# Fitting a minibinder to a DUF6884 surface

How can a small helical protein hold a surface that is partly greasy, partly charged and partly bare backbone? The site on this Paenibacillus DUF6884 domain-containing protein combines hydrophobic side chains, lysines and arginines, and loops offering hydrogen bonds. Every polar group buried there gives up water and needs a partner in return.

The target sequence: MCIIPCGSRKIWDSDRQAVGSYEAQYVYTGALHRKCQAYARAHFEHWCILSAKHGFLFKHDIVPENYNVRFGTNHPQLVTISELRQQAVEKKIDQAAEIVMLGGKKFRKLLPFIFTSEGQVFNFPLSDCAGIGYMLQRLDGVIENNSEMKPILLDGDKLV

The starting 92-residue binder: QERSPEDREWNRELQREDLEEIEELRRRVRRFRRRRRGGGGYYGYSRRGRRRDRREFEELEREFYELEYEVGSEEAILEARELLRELERLAQ

Predicted starting complex, target first:
Amino acid sequence: MCIIPCGSRKIWDSDRQAVGSYEAQYVYTGALHRKCQAYARAHFEHWCILSAKHGFLFKHDIVPENYNVRFGTNHPQLVTISELRQQAVEKKIDQAAEIVMLGGKKFRKLLPFIFTSEGQVFNFPLSDCAGIGYMLQRLDGVIENNSEMKPILLDGDKLV
Amino acid sequence: QERSPEDREWNRELQREDLEEIEELRRRVRRFRRRRRGGGGYYGYSRRGRRRDRREFEELEREFYELEYEVGSEEAILEARELLRELERLAQ
């Protein structure tokens, strides 16, 4: 299972013809999101988007309208940990043996708040990048070579 | 709607990480500024030195544009914009 970040730039911001609702796979247009989606599609059968408003979105889930809700704000529509836990169970993301999160290091502490099941391994292959520019460069390299990023696990976890 | 203690803790961590990313960019801008003031060391303003400075400027500018869409706090956004203005001034 691969989880990718959404970003704030959306199809309604980029395309003056965009109206109405869209599937989540078409909504997020930022550079980091697009590169993460390309990597996820190349290497994972199952992947989803972590939205600050909607929580976990599979590629065909509907986003009904534009929004401006960001992680790290006090916005009343910001998704809660309780909502994310509920979605993880309902969407069976909590059943995955490995979760690869393509966000930066700030997500290393988020996943333990959401996923409390024993035996899940968390992999953060962009979490050692000093900033977003280095994340973009790493993604460009592995997408071009059709290769996988080196695993970066939480303390004590190891891939077999 | 009132946020749980867990939600508040998670938000503080996200805000902290955003500000740390801004501080890393600030350190890179400071290094870029010092090099331009100091005249580039052994090679000075050589062709190789100018190409390196141009590449670093372009990387920093790209990072600032992407960062504005990725950080959540208004404080971090305003700090990023201030640093971009400083970088653009140094590039003149």

All structures and shifts in binding described here come from computation, not experiment. Every change is in the binder, and each mutant is built from and compared with the incumbent, the best design so far.

## 1. Positions 7, 13 and 24

Binder Asp7 touches target Thr80 and hydrogen-bonds to the Ile81 backbone, Glu13 pairs with target Lys109, and Glu24 touches target Ala130. Do aspartate 7 to methionine, glutamate 13 to arginine and glutamate 24 to aspartate make a poorer binder?

Yes, a far poorer one is predicted, with no reliable pose. Methionine cannot replace the hydrogen bond and arginine may repel Lys109, but neither is tested alone.

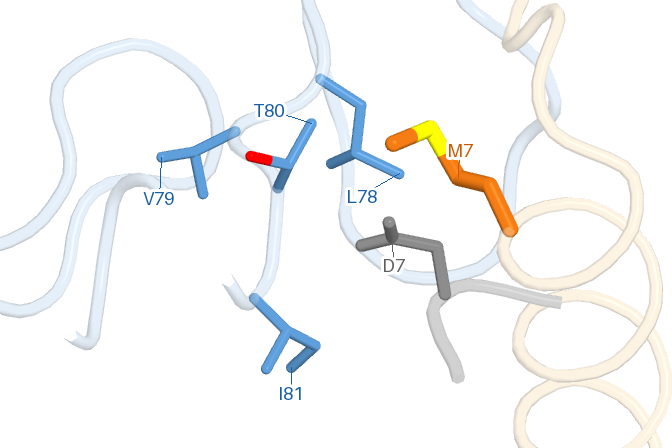
Aspartate 7 to methionine, overlaid on the earlier pose near target Thr80 and Ile81, with the old side chain gray, the new orange and target residues blue. Throughout, dashed lines are the polar contacts of just the one model drawn; the text follows the consensus of the predictions, so the two can differ.

## 2. Positions 1 and 72

Binder Gln1 grazes target Pro76, and binder Gly72 grazes target Arg70, Phe71 and Thr73. Are glutamine 1 to methionine and glycine 72 to histidine a downgrade?

No, the predicted move is essentially lateral. Met1 rests against Pro76 and the His72 backbone bonds to Arg70, while gains and losses elsewhere seem to cancel.

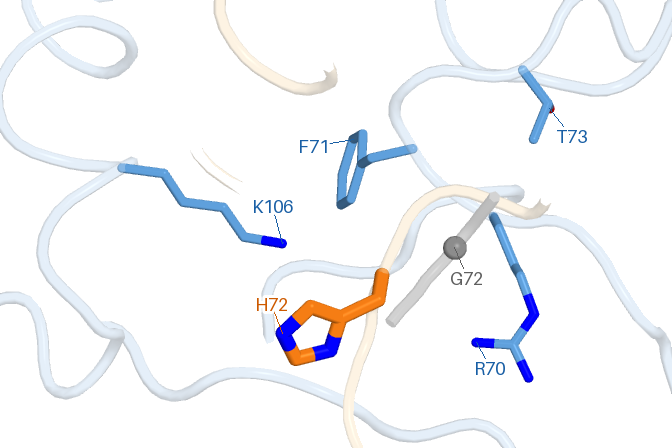
Glycine 72 to histidine, near target Arg70, Phe71 and Thr73.

## 3. Position 73

Binder Ser73, in a loop, only brushes target Gly72. Would serine 73 to asparagine hurt binding?

No, likely no real effect. Asparagine makes the same faint contact, so this side chain probably contributes little.

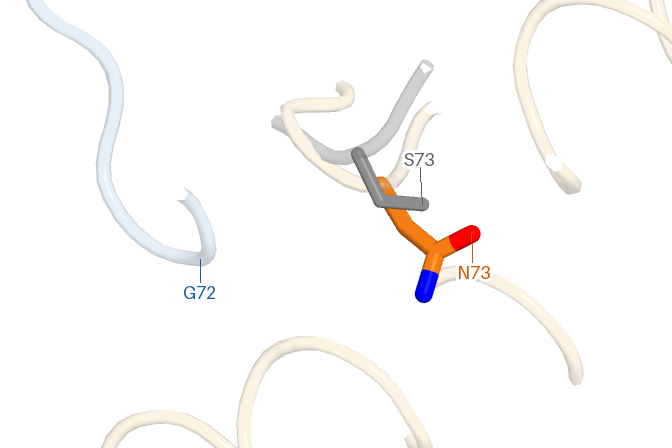
Serine 73 to asparagine, beside target Gly72.

## 4. Positions 14 and 63

Binder Leu14 lies against target Phe71, Gly72 and Lys106, and Glu63 against target Gly133. Does binding survive leucine 14 to proline and glutamate 63 to lysine intact?

No, it is predicted to weaken, and the pose becomes uncertain. Proline probably distorts the first helix and sacrifices hydrophobic contact, although the lysine may share the blame.

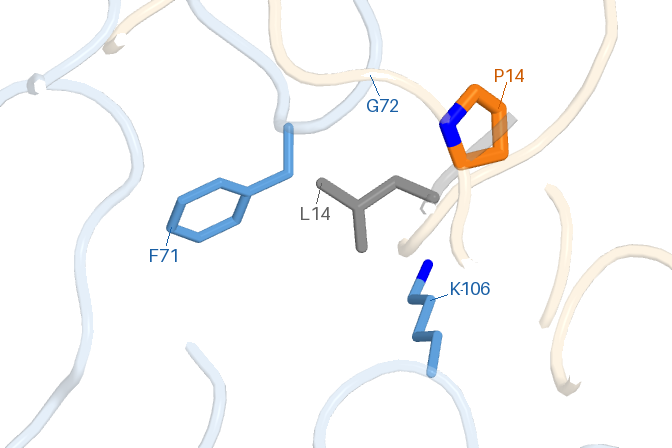
Leucine 14 to proline, overlaid on the earlier pose near target Phe71, Gly72 and Lys106.

## 5. Positions 72 and 73

Binder Gly72 and Ser73 sit lightly against the target loop from Arg70 to Thr73. Glycine 72 to asparagine with serine 73 to asparagine: keep or toss?

Toss; predicted binding worsens, and no trustworthy pose emerges. Asn73 alone is harmless, which points to Asn72 or the combination. Size alone is an unlikely cause, since His72 is tolerated.

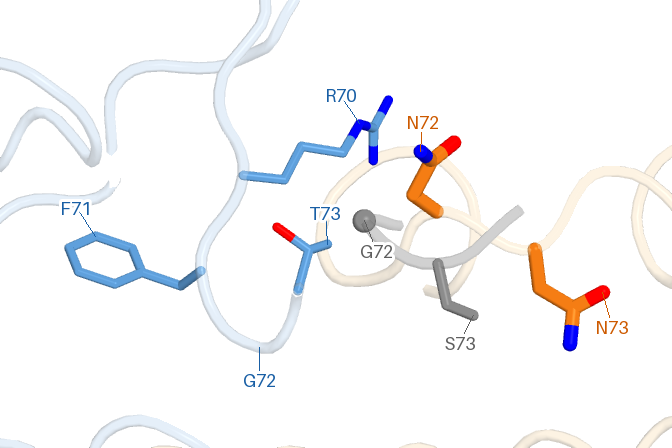
Glycine 72 and serine 73 to asparagine, beside target Arg70 through Thr73.

## 6. Position 15

Binder Gln15 touches target Gly72 and hydrogen-bonds to its backbone. Is there any benefit from glutamine 15 to arginine?

No benefit and no harm are predicted. Arginine loses the bond and only skims Gly72, suggesting that the bond is dispensable.

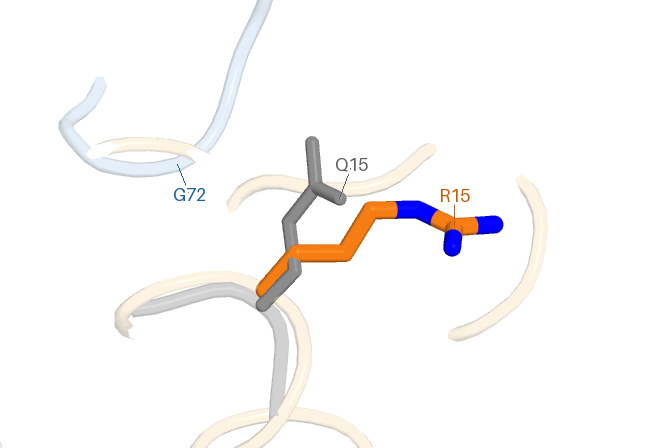
Glutamine 15 to arginine, beside target Gly72.

## 7. Positions 68 and 69

Binder Glu68 bonds through its backbone to target Arg70, while Tyr69 hydrogen-bonds to target Ser8 and Arg9 and leans on the latter. Do glutamate 68 to alanine and tyrosine 69 to aspartate make a poorer binder?

No, a better one is predicted, and it becomes the incumbent. The backbone bonds persist, and Asp69 forms a salt bridge with Arg9. That charge pairing is a plausible reason, though the alanine's share is unknown.

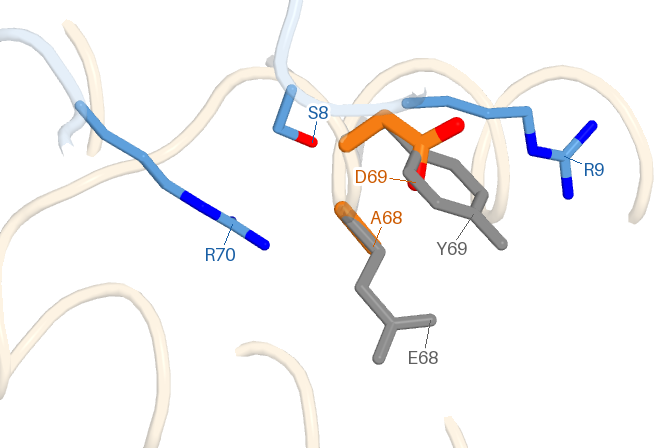
Tyrosine 69 to aspartate and glutamate 68 to alanine, near target Ser8, Arg9 and Arg70.

## 8. Positions 7 and 11

Binder Asp7 holds target Thr80 and the Ile81 backbone, and Asn11 bonds to the backbone of target Gly72 and Thr73. Should aspartate 7 to glutamate with asparagine 11 to aspartate count as a downgrade?

No, the two designs are predicted to be about level. Glu7 keeps its bond and adds contact with Ile81, while Asp11 and binder Arg3 lose their bonds. New bonds from binder Asp69 to target Ser8 and Arg9 may compensate.

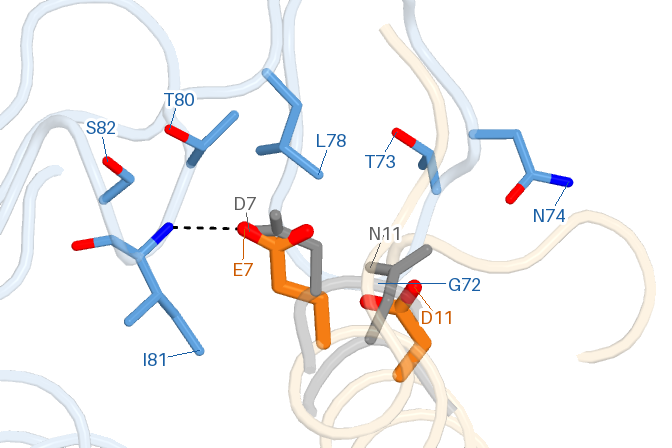
Aspartate 7 to glutamate and asparagine 11 to aspartate, near target Gly72, Thr73, Thr80 and Ile81.

## 9. Positions 10, 18 and 28

Binder Trp10 nestles against target Phe71, Ile81 and Leu110, Asp18 pairs with target Lys106, and Arg28 grazes target Tyr134. Would tryptophan 10 to isoleucine, aspartate 18 to tryptophan and arginine 28 to phenylalanine hurt binding?

Yes, they are predicted to hurt badly, leaving no dependable pose. Reshaping a hydrophobic contact while replacing a salt bridge with a bulky ring may be too much at once.

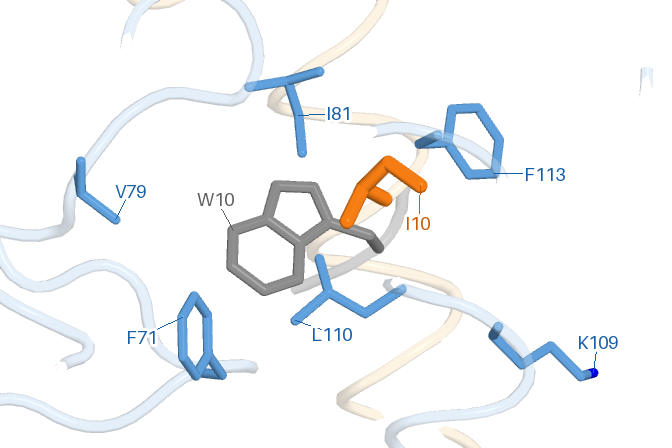
Tryptophan 10 to isoleucine, near target Phe71, Ile81, Leu110 and Phe113.

## 10. Positions 11, 15 and 17

Binder Asn11 and Gln15 bond to the target backbone around Gly72, and Glu17 lies along target Lys105 and Lys106. Does binding survive asparagine 11 to methionine, glutamine 15 to alanine and glutamate 17 to aspartate intact?

No, predicted binding weakens. Met11 shifts to target Asn74 and Leu78, Ala15 loses touch, and Asp17 leaves Lys105 but pairs with target Lys109. Earlier mutants shed the bonds from 11 or 15 harmlessly, so losing them together may be the cost.

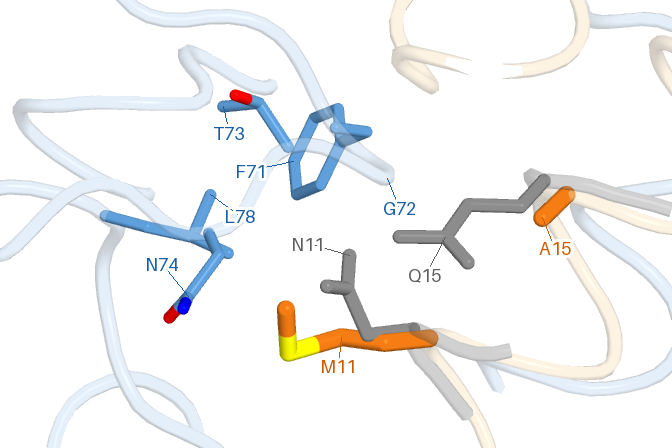
Asparagine 11 to methionine and glutamine 15 to alanine, near target Gly72, Thr73, Asn74 and Leu78.

## 11. Positions 9 and 17

Binder Glu9 brushes target Phe113, and Glu17 touches target Lys105 and Lys106. Glutamate 9 to aspartate with glutamate 17 to arginine: keep or toss?

Either, since predicted binding is unaffected; the incumbent stays. Asp9 makes no lasting contact, and Arg17 still touches Lys106. Despite the nearby lysines, position 17 apparently need not be acidic.

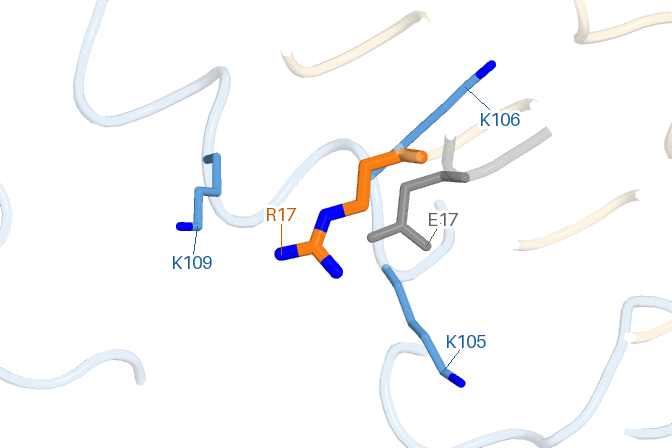
Glutamate 17 to arginine, near target Lys105, Lys106 and Lys109.

## 12. Positions 10 and 71

Binder Trp10 covers target Phe71, Ile81 and Leu110, and the Val71 backbone bonds to target Arg70. Is there any benefit from tryptophan 10 to tyrosine and valine 71 to aspartate?

None. The pair is a large predicted liability, with no credible pose. A hydroxyl may suit the greasy patch poorly, or Asp71 may disturb the binder's loop.

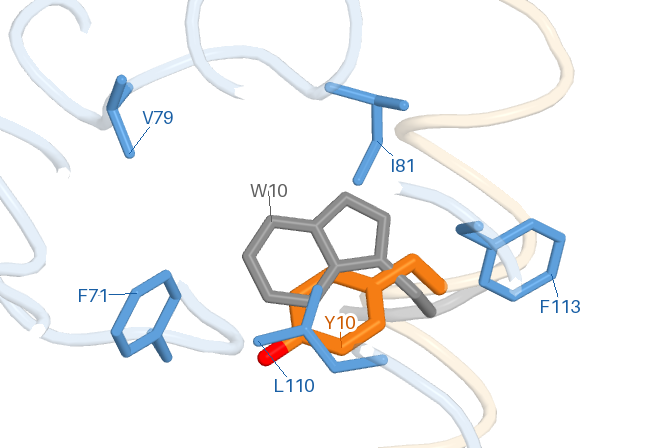
Tryptophan 10 to tyrosine, near target Phe71, Ile81, Leu110 and Phe113.

## 13. Positions 10 and 77

Binder Trp10 occupies that same patch, while Ile77, in the third helix, has no regular target contact. Do tryptophan 10 to leucine and isoleucine 77 to arginine make a poorer binder?

No, the mutant is predicted to bind better and becomes the incumbent. Leu10 meets target Ile81, Leu110 and Phe113, while Arg77 stays clear of the target. Binder Glu13 and Asp69 lose their salt bridges, so a better hydrophobic fit may outweigh them, though an indirect effect of Arg77 remains possible.

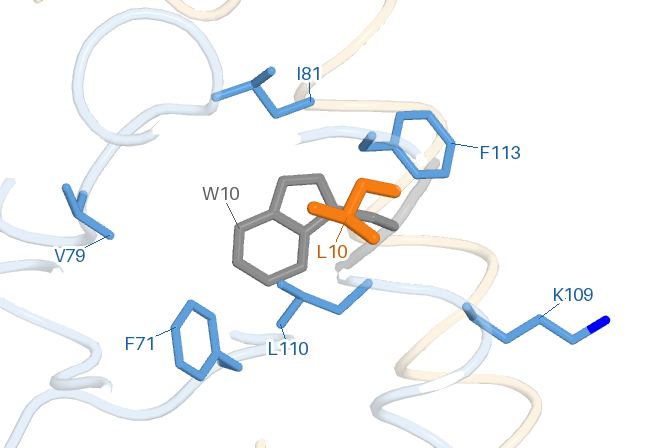
Tryptophan 10 to leucine, near target Phe71, Ile81, Leu110 and Phe113.

## 14. Positions 10 and 72

Binder Leu10 contacts target Ile81, Leu110 and Phe113, and binder Gly72 skims the loop around target Phe71. Are leucine 10 to isoleucine and glycine 72 to arginine a downgrade?

Yes, a steep predicted downgrade. Ile10 keeps those contacts and adds target Lys109, but Arg72 brings positive charge close to target Lys106, and binder Leu14 loses Leu110. Repulsion is a likely factor, and isoleucine, present in mutant 9 too, may suit the helix less well.

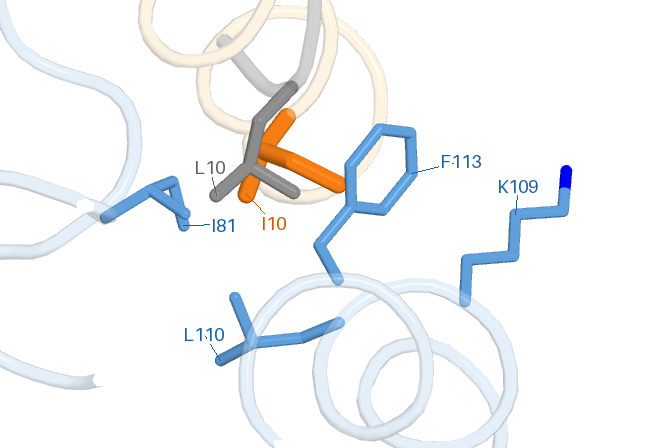
Leucine 10 to isoleucine, near target Ile81, Lys109, Leu110 and Phe113.

## 15. Position 70

Binder Glu70, at the end of the second helix, rests against target Ile132. Would glutamate 70 to glutamine hurt binding?

No, it should actually help, and the mutant becomes the incumbent. Gln70 bonds to the target Cys6 backbone, touches Leu32 and bonds through its own backbone to Lys106. Binder Glu66 also gains a salt bridge with target Arg9, while Glu63 loses contacts. A neutral amide is probably easier to bury here, and it can donate a hydrogen bond where a carboxylate cannot.

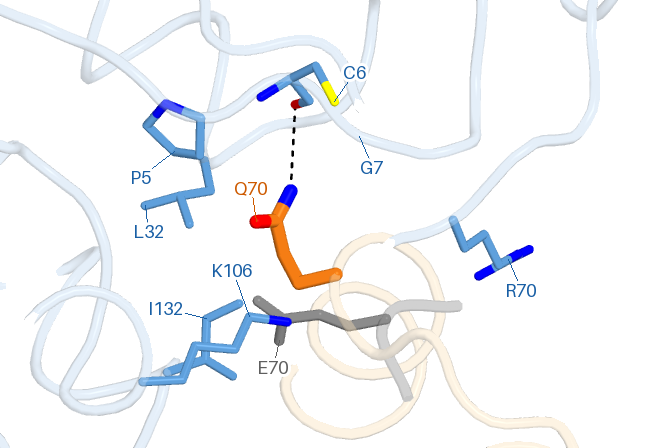
Glutamate 70 to glutamine, near target Cys6, Leu32, Lys106 and Ile132.

## 16. Positions 6, 21 and 83

Binder Glu6 pairs with target Arg85 and touches Phe113, while Glu21 and Leu83 have no consistent target contact. Does binding survive glutamate 6 to leucine, glutamate 21 to aspartate and leucine 83 to valine intact?

Yes, and it is predicted to improve, so all three changes are kept. Leu6 gives up the salt bridge but stays on Phe113, Asp21 pairs with target Lys105, and Val83 remains off the interface. The greasier contact and the new charge pair could each contribute.

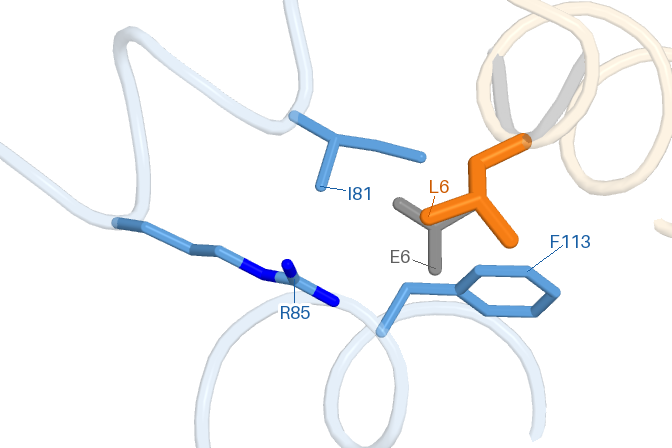
Glutamate 6 to leucine, near target Ile81, Arg85 and Phe113.

## What the target favors

The best design combines the changes of mutants 7, 13, 15 and 16. It is predicted to bind far better than the start, with a confidently modelled interface.

Its sequence: QERSPLDRELNRELQREDLEDIEELRRRVRRFRRRRRGGGGYYGYSRRGRRRDRREFEELEREFYELADQVGSEEARLEAREVLRELERLAQ

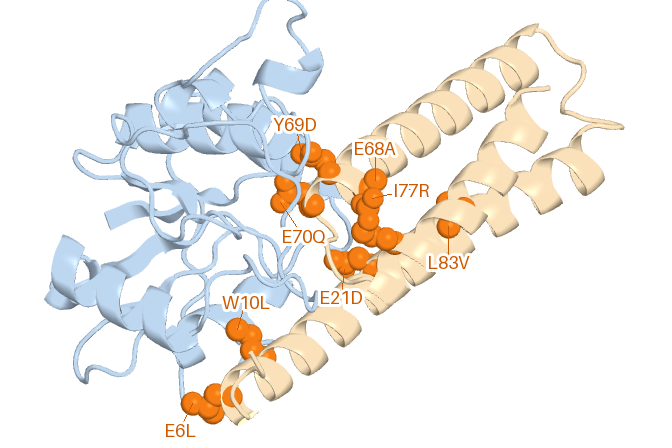
The final complex, with the target pale blue, the binder pale orange and side chains that differ from the start as orange spheres.

Along the first helix, the predictions favor leucines at binder positions 6, 10 and 14, covering target Phe71, Ile81, Leu110 and Phe113. Around them, they favor an acid at 7 for the Ile81 backbone, and aspartates at 18 and 21 for target Lys106 and Lys105.

On the second helix, they favor Glu66 and Asp69 beside target Arg9, and a neutral amide at 70 to reach the Cys6 backbone. Gln70 is the only gain traced to a single change. Binder positions 15, 17 and 73 appear more forgiving.

Features to avoid, each seen only alongside other changes, include proline at 14, isoleucine or tyrosine at 10, asparagine or arginine at 72, positive charge at 13, and hydrophobic replacements for the acids at 7 and 18.